Student: The target is a CMP/dCMP-type deaminase domain-containing protein from the PVC group.

Target sequence: MVGQEEGKDDLKTRGFGKMSWVVAGLAAAWIWTAAAGAQDKLPPEQIVPTVRQPTLRKLHPEKDALVRERIELYRAKLPEQYRRRNNFAWACAKIKGMDKVEFYAHSGIQSLDDFSGKIAAELADISLKPQKGRYKALCVNQNDVVDGNDCWVRTVDTEYKIIEDMATRLPDVSVKGRIKLYTDLPPCASCWNAMKQFMAEYTNVHMSVLYRSK

Starting nanobody sequence: QVQLQESGGGTVQPGGSLKLSCSAAPEDVDINITAGWFRQAPGQEREFVAGINGDGDNTYYADSVKGRFTISRDNAMNAVYLQMNSVKAEDTAVYYCAATAFRAFGFKADYYDYWGQGTQVTVSS

Tutor: Every structure and binding outcome here is computed rather than measured.

Student: What happens to binding when the binder carries T100V, A101P and A104G in CDR3?

Tutor: Predicted binding improves, and this variant becomes the parent. The starting design has no reliable placement on the target, but now P101 rests against the target's W192 and G104 grazes its D144, while V100 makes no lasting contact. A proline ring suits tryptophan's flat face, though the credit cannot be divided among the substitutions.

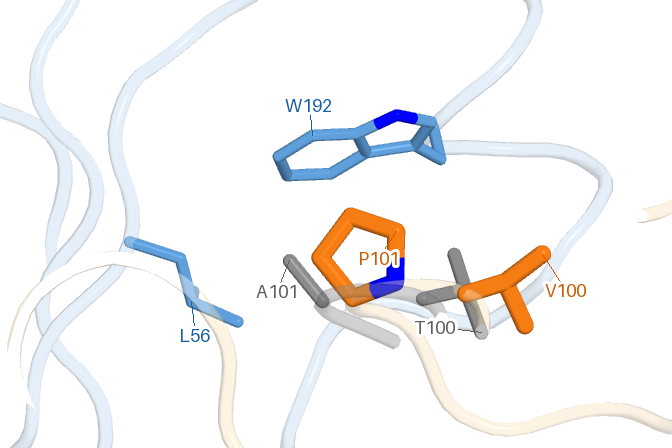
A101P and T100V beside target L56 and W192, with old side chains gray, new ones orange and target residues blue. In every panel, a dashed line is a polar contact in that particular model; the text goes by what most predictions agree on, which may be fewer bonds.

Student: Does F102R favour binding or disfavour it?

Tutor: It is predicted to disfavour it strongly, so the parent stays. F102 lies against target C188, A189 and W192, and with arginine there the binder has no convincing placement. This largely nonpolar patch probably suits an aromatic ring better than a charge.

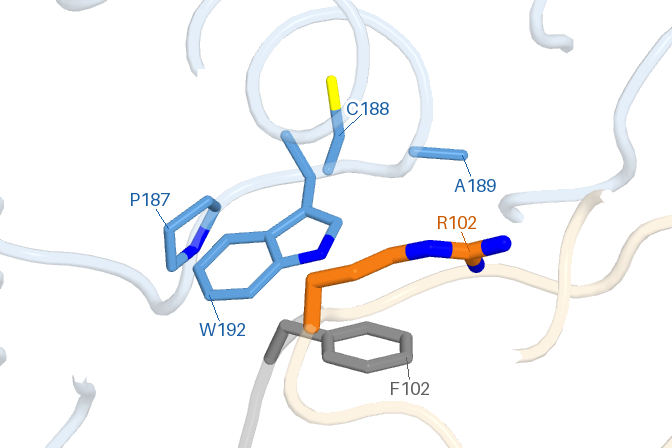
F102R with target P187, C188, A189 and W192.

Student: What do G104N, D113T and Y114F do to affinity?

Tutor: They reduce predicted affinity and are dropped. In the parent, D113 forms a salt bridge with target K196, Y114 hydrogen-bonds to target Q53, and G104 brushes target D144. The variant loses that charge and the tyrosine hydroxyl, adds bulk at 104, and cannot be placed reliably. Any of these changes could be responsible.

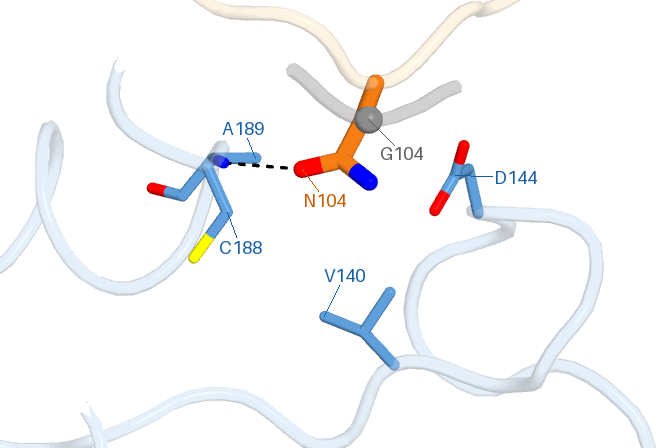
G104N with target V140, D144, C188 and A189.

Student: Does G106A make a better or a worse binder?

Tutor: A much better one in the prediction, and it becomes the parent. G106 has no stable contact, whereas alanine's methyl group sits against target V146, and the binder adopts a different pose. The gain may come from that hydrophobic contact, from a less flexible CDR3, or from both.

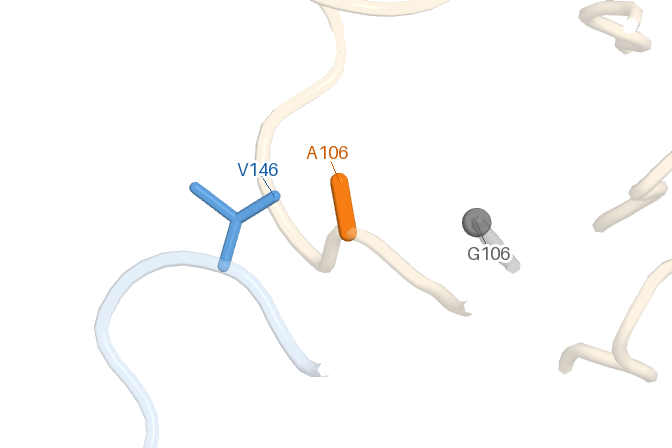
G106A with target V146.

Student: Does the variant with I31V, N53R and D55S retain, exceed or fall short of the parent's binding?

Tutor: It is predicted to exceed it, and all three carry forward. In CDR2, N53 and D55 have no persistent contacts, but R53 forms a salt bridge with target D144 and a hydrogen bond to the backbone of target N143, while S55 skims target P186. The pose shifts, and in CDR1, V31 gives up isoleucine's contacts with target L56 and Y211. The new charge pair is a plausible cause, though no variant isolates it.

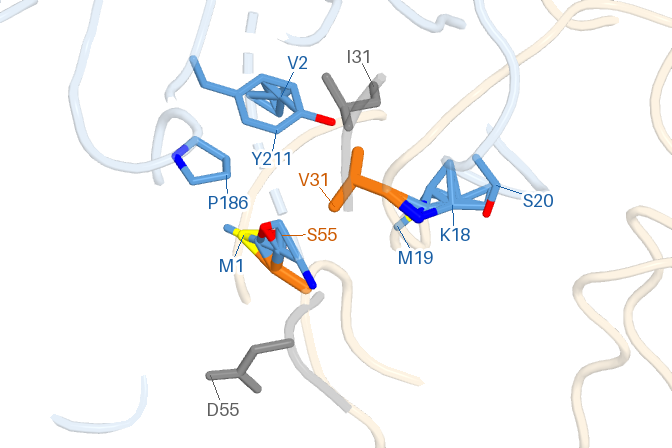
I31V and D55S with target residues including P186 and Y211.

Student: Does G104R weaken binding?

Tutor: Yes, modelled binding drops sharply, so glycine stays. G104 lightly touches target D144, and with arginine no dependable pose emerges. A nearby acid does not guarantee a useful salt bridge: the loop may need glycine's small size or backbone freedom, which would also fit the earlier G104N variant.

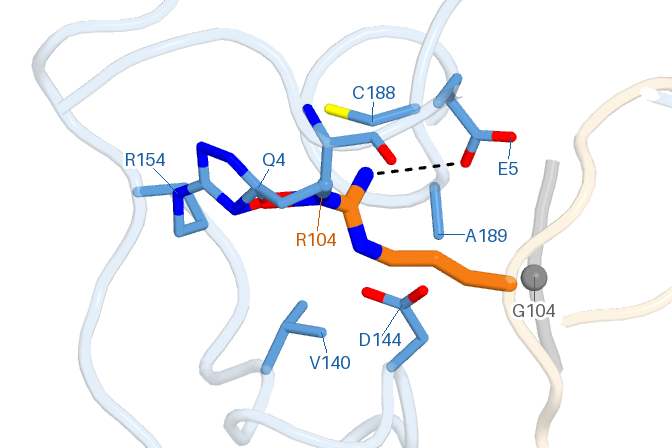
G104R with target residues including V140, D144 and R154.

Student: What happens to binding with V31I, P101F and R103Q?

Tutor: It is expected to deteriorate greatly, and the parent stands. R103 lies along target D144, L185, P186 and C188, forming a salt bridge with D144 and a hydrogen bond to the P186 backbone. In a shifted pose, neutral Q103 keeps only the P186 packing and a backbone hydrogen bond with target P187. F101 meets target L56 and W192 as proline does, and neither residue at 31 engages the target, so losing arginine is the leading suspect.

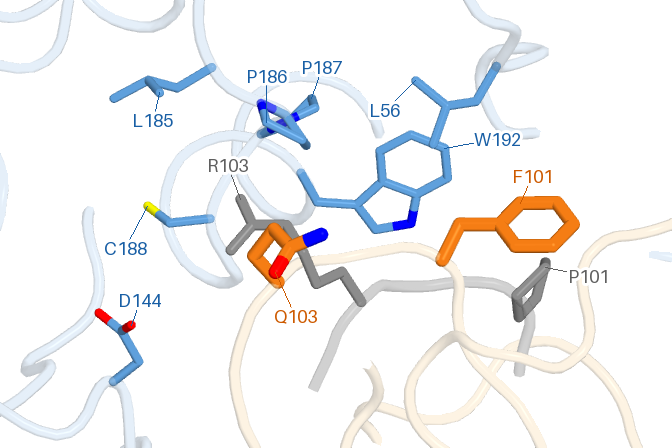
R103Q and P101F with target residues including L56, D144, P186 and W192.

Student: Do A99Y, R103N and A106N favour binding or disfavour it?

Tutor: They heavily disfavour predicted binding and are discarded. The variant has no trustworthy pose. Asparagine lacks the reach and charge that R103 offers target D144, and at 106 it puts a polar group where alanine meets target V146. Tyrosine adds bulk at 99, which has no regular contact in the parent. Their effects cannot be separated.

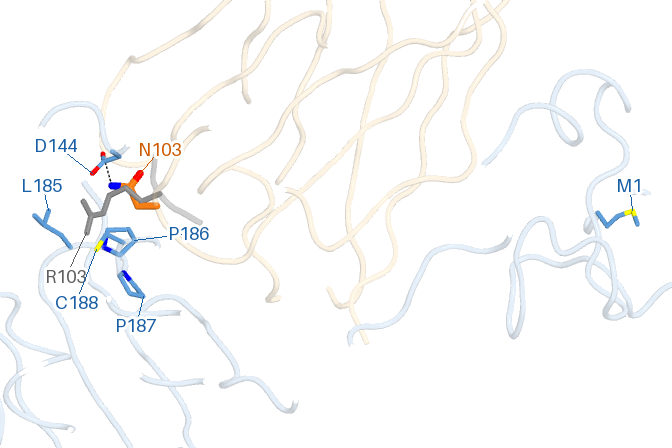
R103N with target residues including D144, L185, P186 and C188.

Student: What do I33D, G56Y and V100N do to affinity?

Tutor: They reduce computed affinity a great deal, so none is kept. Binder positions 33 and 56 have no stable target contact before or after, and 100 loses only a glancing touch on target W192. The pose shifts, but the contacts do not explain so large a loss. Perhaps replacing hydrophobic residues with polar ones unsettles the binder's own loops.

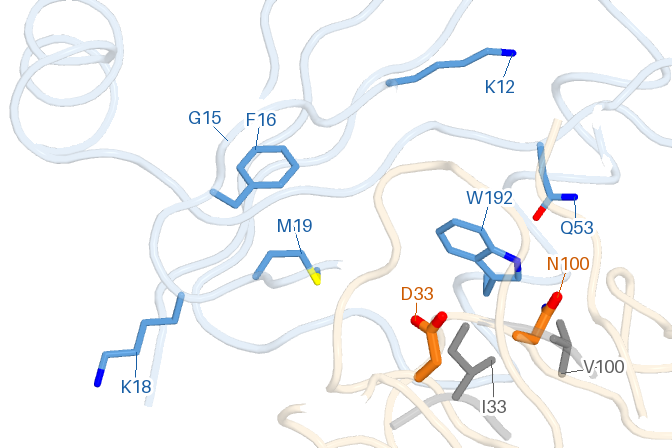
I33D and V100N with target residues including Q53 and W192.

Student: Do P101H, F105N and A106Y make a better or a worse binder?

Tutor: A far worse one, by prediction, and the parent remains. In a different pose, H101 keeps target W192 but loses L56. N105 sits against target V145 and lacks the backbone hydrogen bonds that F105 makes with target D144 and V146. Y106 still reaches V146, as alanine does. Together the substitutions may pull the loop's backbone out of line with the target's.

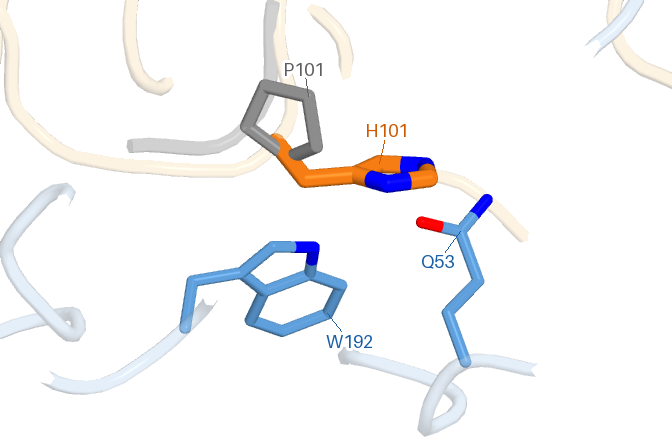
P101H with target Q53 and W192, the old binder laid onto the new pose.

Student: Does the variant with G54D, G56S and R103F retain, exceed or fall short of the parent's binding?

Tutor: Its predicted binding falls far short, and it is set aside. Binder positions 54 and 56 make no lasting contact either way. As the pose shifts, F103 lies against target P186 and Y211 and keeps the backbone bond with P187, but arginine's salt bridge and side-chain hydrogen bond are gone. Aromatic packing seems a poor replacement, though losing the glycines could also matter.

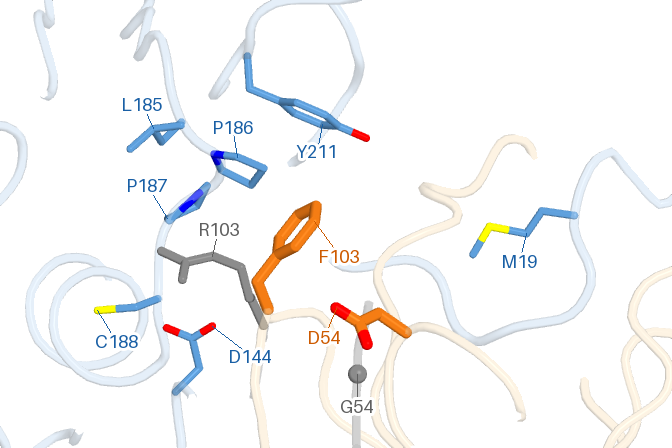
R103F and G54D with target residues including D144, P186 and Y211.

Student: Does V31Y weaken binding?

Tutor: No, predicted binding looks about the same, and the parent keeps valine. V31 has no consistent partner, whereas Y31 rests on target P186 and Y211 in a different pose. Additional contact does not necessarily improve a design.

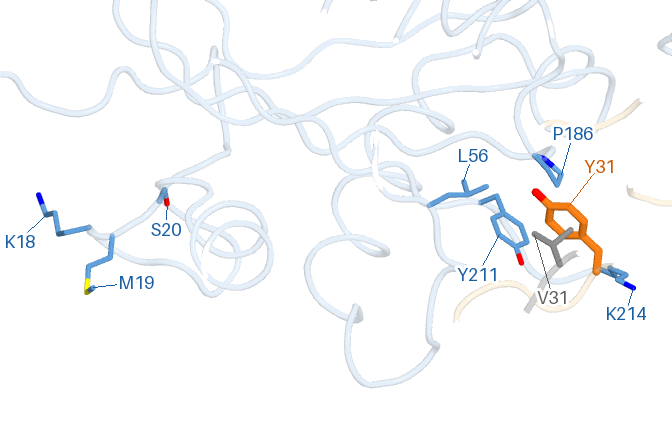
V31Y with target residues including L56, P186 and Y211.

Student: What happens to binding when the binder carries R103Y alone?

Tutor: Modelled binding deteriorates severely, so arginine stays. The pose changes, and tyrosine still touches target D144 and keeps the backbone bond with P187. It loses the salt bridge and the contacts with target L185, P186 and C188. This substitution isolates position 103, and suggests that arginine's charge and reach matter more than bulk.

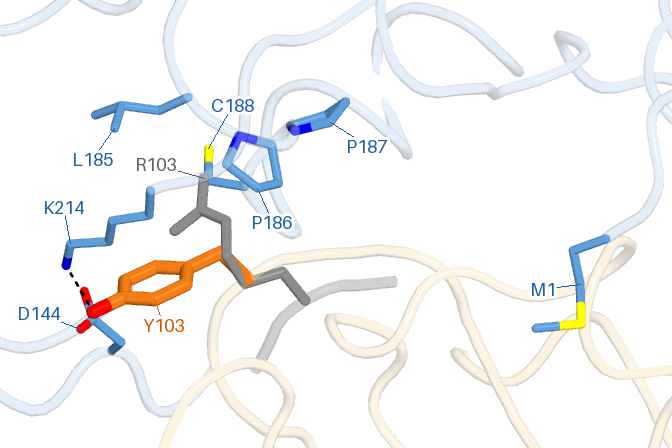
R103Y with target residues including D144, L185, P186 and P187.

Student: Do F102R, F105M and Y111L favour binding or disfavour it?

Tutor: They strongly disfavour it in the prediction and are not carried forward. In a different pose, R102 occupies phenylalanine's patch on target C188, A189 and W192, and also reaches P187. M105 preserves the backbone bonds with target D144 and V146. Y111 packs against target L138 and V146, whereas L111 only grazes these and N193. F102R is already harmful alone in an earlier parent, and looser packing at 111 may add to the cost.

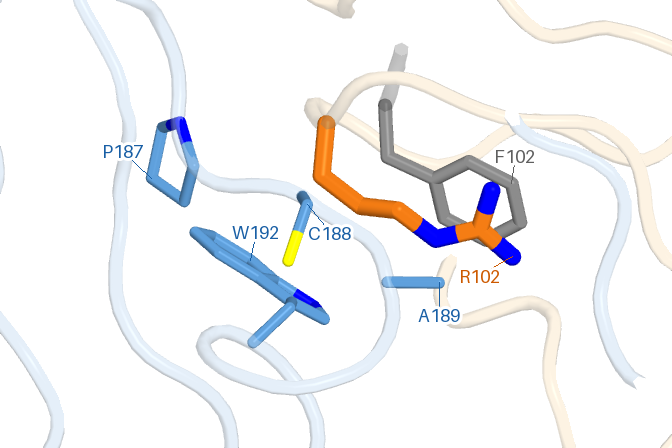
F102R with target P187, C188, A189 and W192.

Student: What does F105Y do to affinity?

Tutor: It reduces expected affinity, so phenylalanine stays. Both residues make the same backbone hydrogen bonds with target D144 and V146. The pose shifts with the added hydroxyl, but the contacts do not explain the loss.

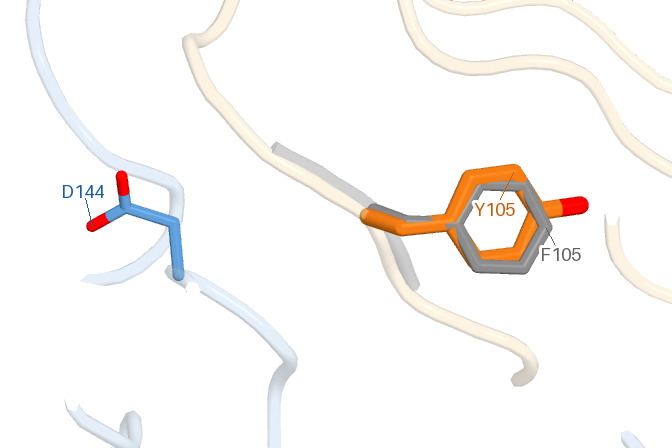
F105Y with target D144, the old binder laid onto the new pose.

Student: Which design is best overall?

Tutor: The one carrying I31V, N53R, D55S, T100V, A101P, A104G and G106A. It is predicted to bind far better than the starting nanobody, with a confidently modelled interface.

Final sequence: QVQLQESGGGTVQPGGSLKLSCSAAPEDVDVNITAGWFRQAPGQEREFVAGIRGSGDNTYYADSVKGRFTISRDNAMNAVYLQMNSVKAEDTAVYYCAAVPFRGFAFKADYYDYWGQGTQVTVSS

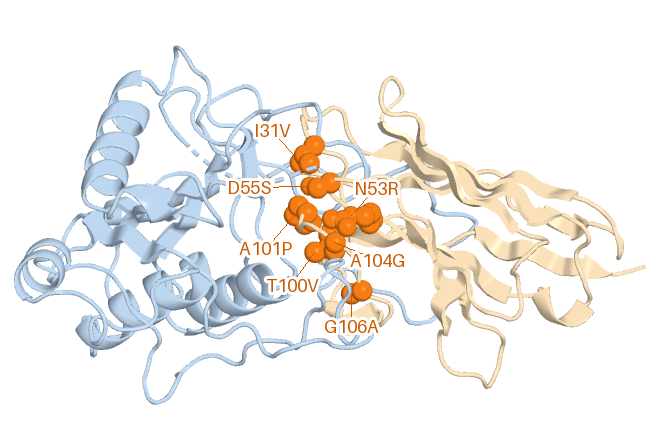
The whole final complex, with the target pale blue, the binder pale orange and side chains that differ from the start as orange spheres.

Student: What does this target want from a binder?

Tutor: The predictions favour an interface carried mainly by CDR3, with positive charge around target D144 supplied by R103 and by R53 from CDR2. They favour nonpolar side chains on the nonpolar patches: P101 against target L56 and W192, F102 against target C188, A189 and W192, and the small A106 against target V146. Between these, the loop does best with glycine at 104 and phenylalanine at 105, whose backbone pairs with the target's.

The favoured design also sets Y111 against target L138 and V146, pairs the acidic D113 with target K196, and hydrogen-bonds Y114 to target Q53, although none of these is varied alone. Binder D30 and Y60 touch target K58 and V145 respectively, but their importance is untested.

The predictions argue against replacing R103, putting arginine at 102 or 104, or adding a hydroxyl at 105. They also suggest caution with residues that make little contact, since changing several together can still cost much of the predicted binding.